# Editing a minibinder against a bacterial putative oxidoreductase

The target was a putative oxidoreductase from bacteria.

Target sequence: MNYGDFMMQKRRLGAGGPEVSAIGYGAMGLSFGYGRTVPRDQAIAILRQAVELGVTFFDTAEAYAQGANEEVVGEALAPFGRDVVIATKFGFREGNPAQGLDSRPERIRAVAEASLRRLRRDRIDLFYQHRVDPAVPIEEVAGTVAALIAEGKVAHFGLSEAGVATIRRAHAVCPVPRCKASIRCSGASPRRKSCPACASWASRWCPSARWARAS

Starting binder: MINISALVPDVRPRPGRDEVSARRTYVSREGDDIVEYELDITLRRIDDDGNYMLSITQREIRRYPARR

Structure prediction before any mutation:
């Protein structure tokens, strides 16, 4: 069963990368809860059904329930191996948006290692800076991710919220085939008392084609 | 266990809309309880190149003992 012909069109993720569906799945809402939370089994079933519908791109983050979202995504998608592409994000202190930003090189590495474990993968397909950290030059962030790419732990680097000038600086150090840009989100954020990052998941894609074509 | 494919027809891209949503409730038996869930499915356009992000949120809204 498909979303029809237009829904599952494929495009390539970066030069030489795998094809991905035009519809990605944003996993943040699976960690959204009021009082009694959704059982893990149901979240896993939803993710697996998305794969069966032809979705091959999945977006998560350390900030989504401080890694718990990544664990659910990792378990759900493990059976599909290379047939799915997983993006995750770094950049919040202790993985908690309420505690501020932290994109120091040593923190980025720690997040990558933890995300690999939670996702049950030896490589993160797309690793985003969740939000630009003014305290750390973007070149240092990009250089750190470039090193992770050289080590085989990350396939591609992205920026979730960055202006054009910042993207250009980052790209010169570590090519950015796809980023999430700040886009005004018209949908209501789920009301949550403690997780600002949960409010912005759906509106932050910056297509790599925009960066590559508009040079 | 929710079957999201039954909800797909309600969330399709529409001209002039950046976001389409559908909301449904469903009931699940969990042990000796009947649990009601609210499901919110959102499809949001994320660029001008035909890329979309599907998101599903789910929350428990009511729980009561199963009737025999």

All structures and binding outcomes described here came from computation, and none was measured.

1. The edits p.Glu30Leu/p.Ile46Ala were made to the starting binder, which served as the reference. Binder Glu30 had hydrogen-bonded to target Gln42, while binder Ile46, in a loop, only grazed target Arg178 and Ala202. The pair was predicted to be neutral. Leu30 found no lasting partner, Ala46 brushed target Pro207, and binder Met53 lost its packing against target Gly26. The Glu30 hydrogen bond thus seemed dispensable. The reference was unchanged.

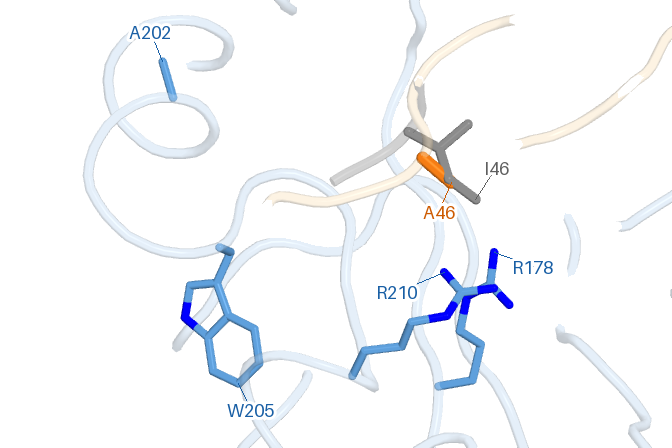
The p.Ile46Ala edit near target Arg178 and Ala202, with the old side chain in gray, the new one in orange and target residues in blue. Throughout, dashed lines are the polar contacts of just the one model drawn; the text goes by what most predictions agree on, which may be fewer bonds.

2. The edit p.Arg63Phe replaced a binder arginine that lay close to another positive charge, target Arg36. Computed binding stayed about level. Phe63 made no persistent contact, so removing a possible repulsion apparently gained little, perhaps because long, flexible arginines can move apart. The edit was not kept.

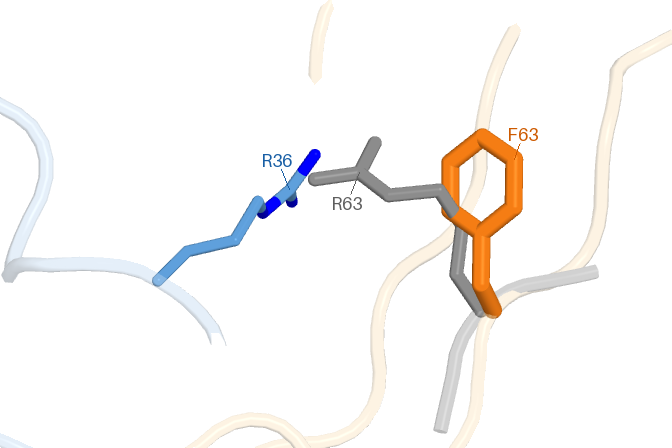
The p.Arg63Phe edit, shown with target Arg36.

3. In p.Arg44His/p.Leu54Glu, binder Arg44 had no steady contact, whereas binder Leu54, in the third strand, packed against target Tyr25 and formed backbone hydrogen bonds with target Gly24 and Gly26. This variant was far less likely to bind, by the model, and could not be placed reliably on the target. A charged glutamate may have been a poor match for a site that fitted leucine, although a contribution from His44 could not be excluded. Both edits were dropped.

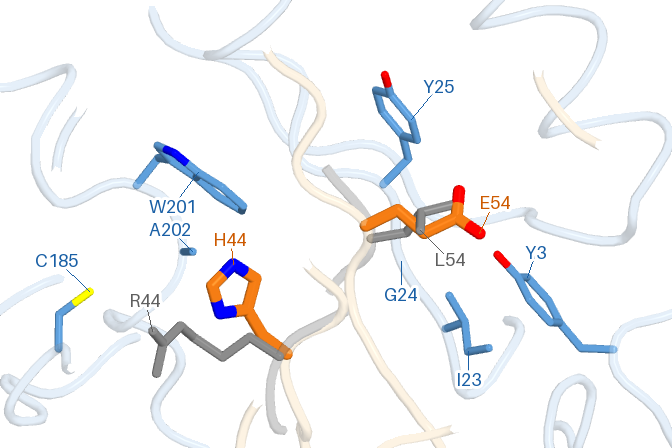
The p.Arg44His/p.Leu54Glu variant laid onto the reference pose, with target Ile23, Gly24, Tyr25 and Trp201.

4. The edits p.Thr57Asn/p.Gln58Phe changed neighbors in the binder's third strand. Thr57 had lightly touched target Gly29 and Phe32, and Gln58 had packed on target Val38 and hydrogen-bonded to target Gln42. Computed binding went up sharply. Asn57 only skimmed Gly29, but Phe58 packed against both Val38 and target Ile46. The binder shifted, bringing its Ile2, Glu30 and Tyr37 against target Gln42, Pro39 and Val38, respectively, while its Asn51 lost a hydrogen bond to target Arg11. An aromatic ring covering a hydrophobic patch was a plausible explanation, though neither edit was tested alone. This variant became the reference.

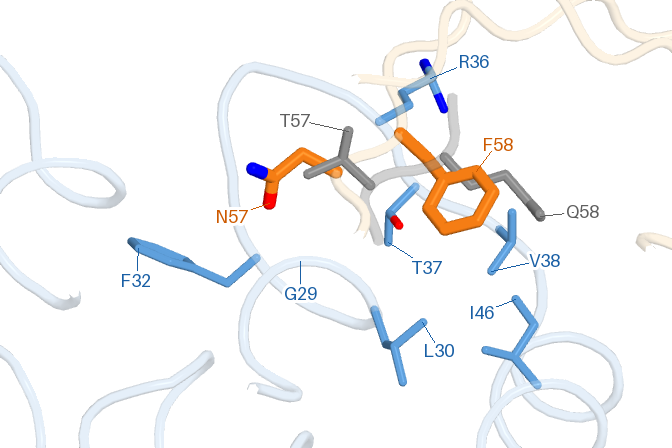
The p.Thr57Asn/p.Gln58Phe edits, with target Gly29, Phe32, Val38 and Ile46.

5. Of the binder residues changed in p.Asp18Glu/p.Tyr37Glu, Asp18 sat in a loop without a regular partner and Tyr37 packed on target Val38. The model predicted the pair to be harmless, with no real gain. Glu18 remained unengaged, while Glu37 and binder Glu30 formed salt bridges with target Arg36. Binder Asp40 and Ile46 also gained contacts, but binder Tyr26 let go of target Gln42 and binder Ile2 of target Ile46. Gains and losses may have canceled, and salt bridges exposed to water often add little. The reference stood.

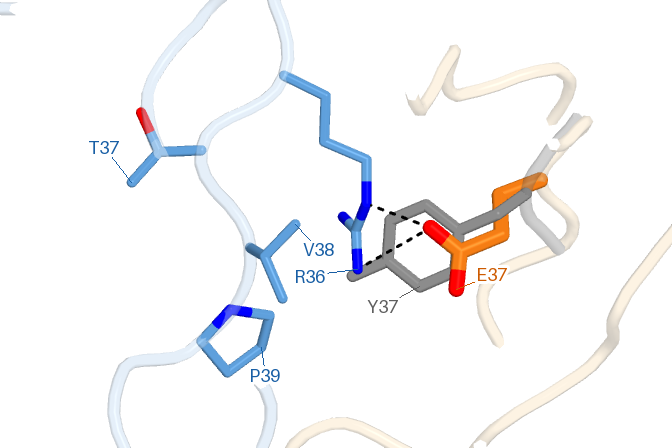
The p.Tyr37Glu edit, with target Arg36, Val38 and Pro39.

6. The next edits were p.Ile2Met/p.Glu60Val. Binder Ile2 had packed on target Gln42 and Ile46 and made a backbone hydrogen bond to target Gln49, and binder Glu60 had rested against target Arg36. Computed binding hardly moved. Met2 retained only the backbone bond, Val60 still packed on Arg36, and binder Tyr26 again lost touch with Gln42. Neither original side chain appeared essential, and the edits were set aside.

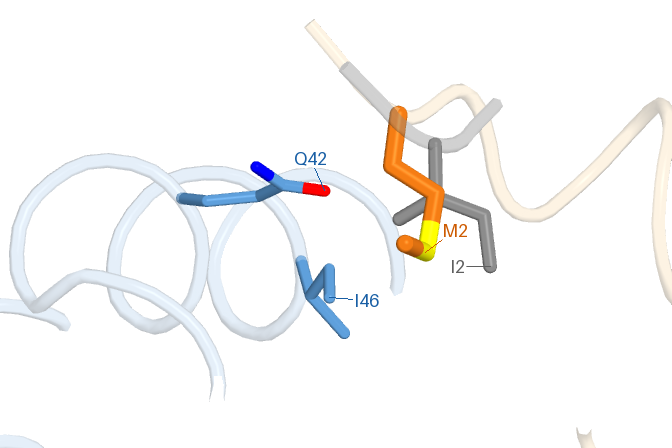
The p.Ile2Met edit, with target Gln42 and Ile46.

7. The edit p.Ser5Ala removed a hydroxyl from a residue in the binder's helix that packed on target Leu53. It was predicted to be neutral. Ala5 made the same contact, suggesting that a small side chain sufficed with or without the hydroxyl. The reference kept serine.

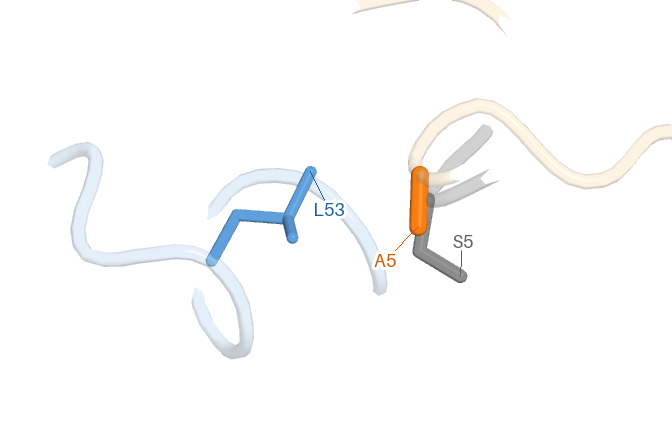
The p.Ser5Ala edit beside target Leu53.

8. With p.Asp18Pro/p.Ile56Val, the changes fell on the binder's unengaged loop residue Asp18 and on its strand residue Ile56, which packed against target Tyr25. The combination was computed to be unfavorable. Pro18 made no steady contact and Val56 still reached Tyr25, but the pose shifted. Binder Tyr37 left target Val38, and binder Asn51 traded packing on target Leu13 for a hydrogen bond to target Arg11. The shorter valine may have packed less fully, or proline may have constrained the loop. Neither was carried forward.

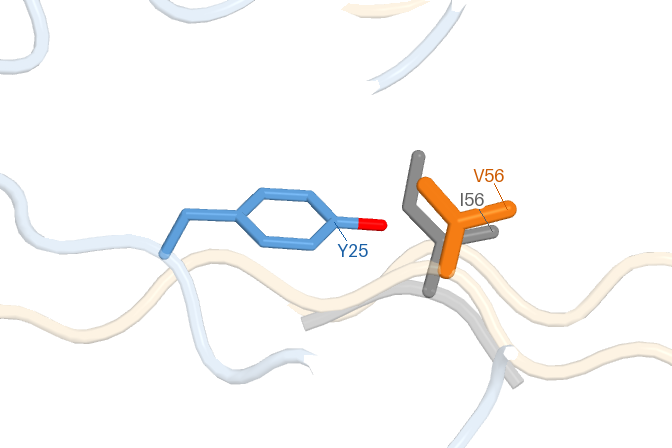
The p.Ile56Val edit beside target Tyr25.

9. The edit p.Ile4Leu altered the branching of a binder helix residue that lay against target Ile46, Gln49, Ala50 and Leu53, with a backbone hydrogen bond to Gln49. It was predicted to be beneficial. Leu4 kept these contacts except the one with Ile46, and binder Ile56 stopped packing on target Tyr25, so the contacts did not explain the gain. Leucine's shape may have fitted the target helix better, and it generally favors helices more than isoleucine does. This variant became the reference.

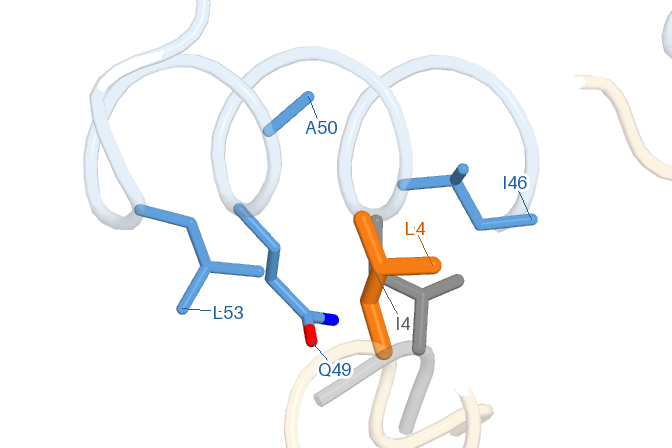
The p.Ile4Leu edit, with target Ile46, Gln49, Ala50 and Leu53.

10. In p.Ser55Ile, the original binder serine, in the third strand, made only glancing contact with target Tyr25 and Gly26. Computed binding went down steeply, and no dependable pose emerged. Because the edit was made alone, the loss could be assigned to this position. Serine may have occupied a space too tight for a branched side chain, right beside the backbone pairing of binder Leu54. The edit was discarded.

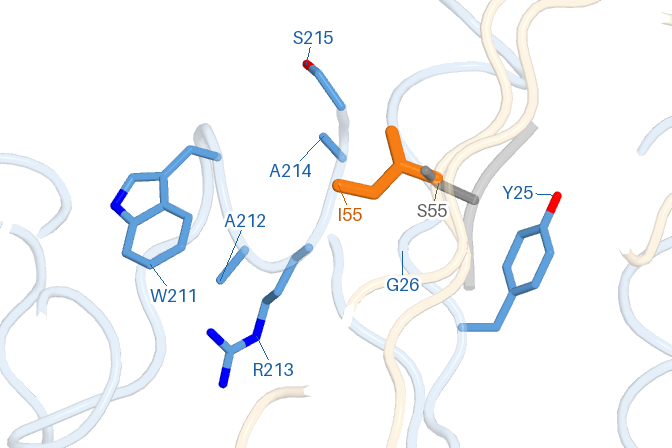
The p.Ser55Ile variant laid onto the reference pose, with target Tyr25, Gly26 and Trp211 through Ser215.

11. The edit p.Asn51Leu changed the loop just before the binder's third strand, where Asn51 packed on target Arg11 and Leu13. The variant was about as likely to bind as the reference, by the model. Leu51 kept those contacts and added target Ala22. As the pose adjusted, binder Ile46 met target Trp201 and binder Arg44 left target Trp211. The site seemed to accept polar and nonpolar side chains of this size equally, and the reference stayed as it was.

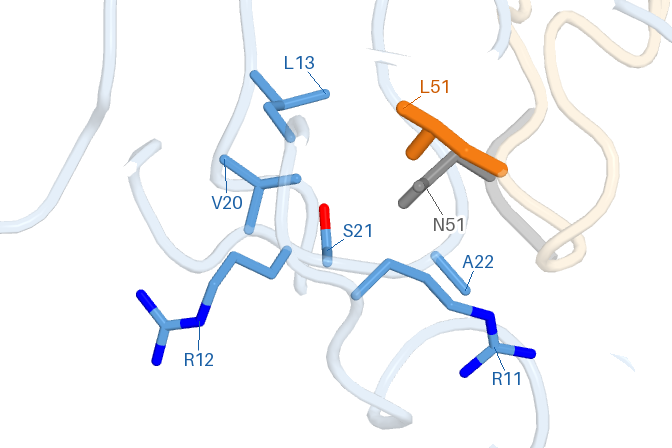
The p.Asn51Leu edit, with target Arg11, Leu13 and Ala22.

12. The edits p.Met53Arg/p.Leu54Tyr both lay in the binder's third strand. Met53 had packed on target Gly24, Tyr25, Gly26 and Phe57, while Leu54 had paired its backbone with those glycines and leaned on Tyr25. The pair was predicted to be strongly deleterious, and the model found no convincing placement. Arginine may have brought charge into a nonpolar site, or tyrosine may have been too bulky. Together with variant 3, this suggested that position 54 needed a medium-sized hydrophobic residue, though neither variant isolated it. The edits were dropped.

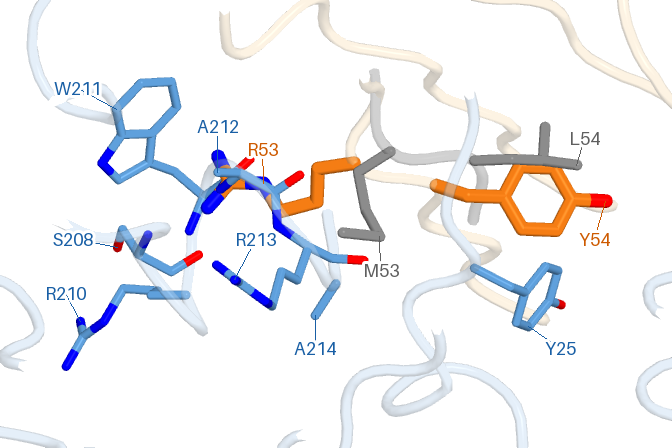
The p.Met53Arg/p.Leu54Tyr variant laid onto the reference pose, with target Tyr25, Arg210 and Trp211.

13. In p.Asp10Ala/p.Tyr26Val, binder Asp10 in the helix had no lasting contact, and binder Tyr26 in the first strand hydrogen-bonded to target Gln42. The model predicted these edits to be helpful. Neither new residue held a steady contact, but the pose shifted, binder Ser28 took up a hydrogen bond to Gln42, and binder Arg44 lost its packing on target Trp211. The smaller valine may have let the binder settle differently, or alanine may have steadied the helix, so the credit could not be divided. This variant became the reference.

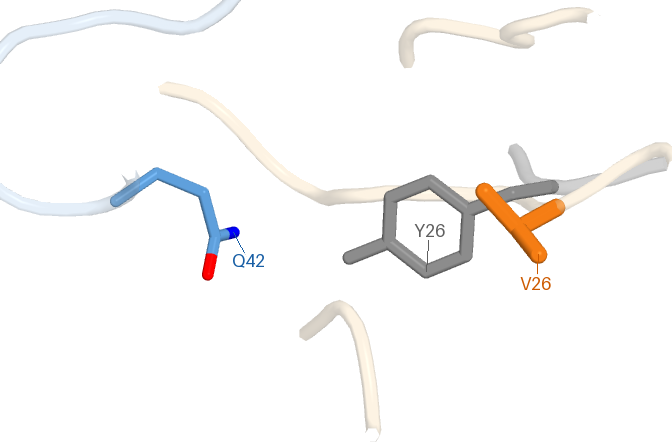
The p.Tyr26Val edit near target Gln42.

14. The edits p.Leu4Tyr/p.Arg59Lys replaced binder Leu4, which packed on target Gln49, Ala50 and Leu53, and binder Arg59, which just reached target Tyr34 and Arg36. Computed binding went down. Tyr4 kept the leucine's contacts and extended to target Tyr25 and Ile46, while Lys59 packed on Tyr34 and binder Glu60 lost its salt bridge to Arg36. The ring may have crowded a site better suited to leucine, or the changes around Lys59 may have been responsible. The reference was retained.

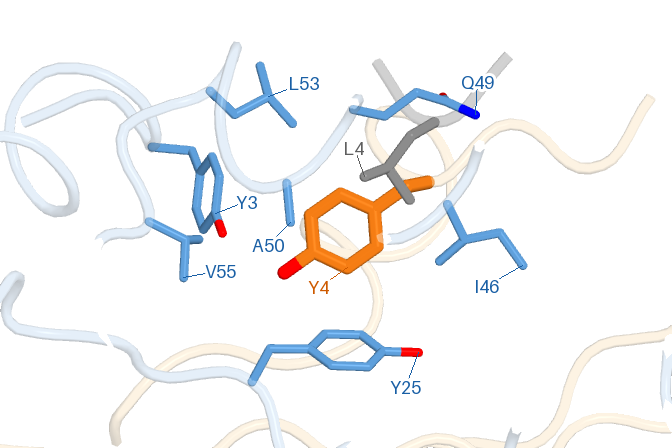
The p.Leu4Tyr edit, with target Tyr25, Ile46, Gln49, Ala50 and Leu53.

15. The edit p.Asp18Ala removed the negative charge of a binder loop residue that had no consistent partner. It was computed to be neither favorable nor unfavorable. Ala18 was equally unengaged, as might be expected at the margin of an interface, and it was not adopted.

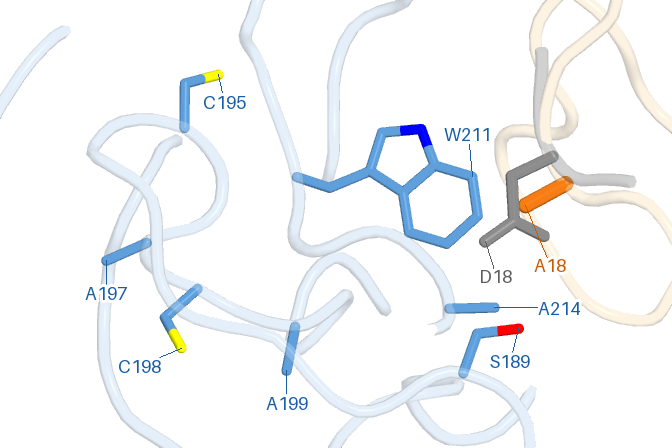
The p.Asp18Ala edit, with target Cys195, Ala197, Cys198 and Ala199.

16. The edit p.Asp18Arg reversed the charge of the same unpartnered binder residue. Computed binding was essentially unchanged. Arg18 came near the like charge of target Arg184, and binder Val8 gained a backbone hydrogen bond to target Tyr3. With glutamate and alanine also tolerated, charge at position 18 appeared to matter little. The reference stood.

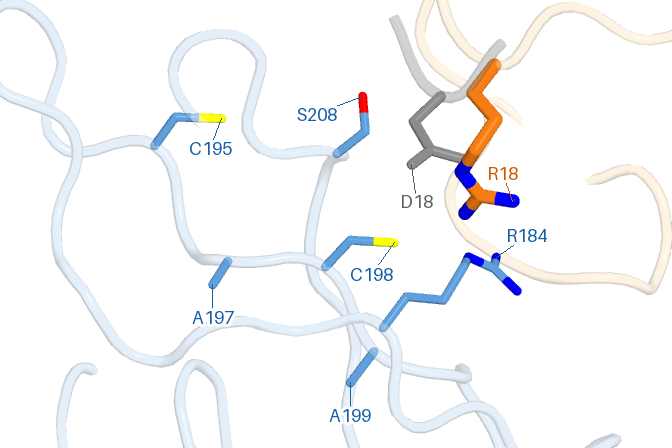
The p.Asp18Arg edit, with target Arg184, Cys195 and Cys198.

The best design was variant 13, which carried p.Ile4Leu/p.Asp10Ala/p.Tyr26Val/p.Thr57Asn/p.Gln58Phe. It was far more likely to bind than the starting design, by the model, and its interface was predicted with confidence.

Final binder: MINLSALVPAVRPRPGRDEVSARRTVVSREGDDIVEYELDITLRRIDDDGNYMLSINFREIRRYPARR

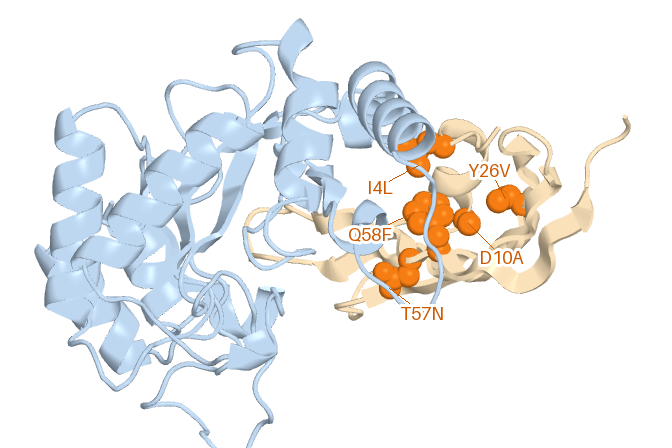
The whole final complex, with the target in pale blue, the binder in pale orange and the side chains that differ from the start as orange spheres.

For this target, the predictions favored a binder strand that paired its backbone, through Tyr52 and Leu54, with target Ala22, Gly24 and Gly26. That strand did best with hydrophobic Met53 against target Gly24 through Gly26 and Phe57, Leu54 against target Tyr25, and a small serine at position 55. Further along, aromatic Phe58, introduced with Asn57, covered target Gly29, Leu30, Val38 and Ile46. In the binder's helix, leucine was the preferred residue at position 4, facing target Gln49, Ala50 and Leu53, and either serine or alanine served at position 5. Binder Val8 and Pro13 added nonpolar packing around target Tyr3, although they were never varied. Binder Ser28 hydrogen-bonded to target Gln42 once Val26 and Ala10 were in place.

The predictions argued most strongly against bulk at binder position 55 and, from paired edits, against charged or larger residues at positions 53 and 54. Tyrosine at 4, valine at 56 and proline at 18 were also suspect, each having appeared alongside another edit. Adding salt bridges to target Arg36 or removing a like charge beside it brought no predicted gain. Overall, the model favored an undisturbed strand pairing flanked by hydrophobic side chains of the proper size.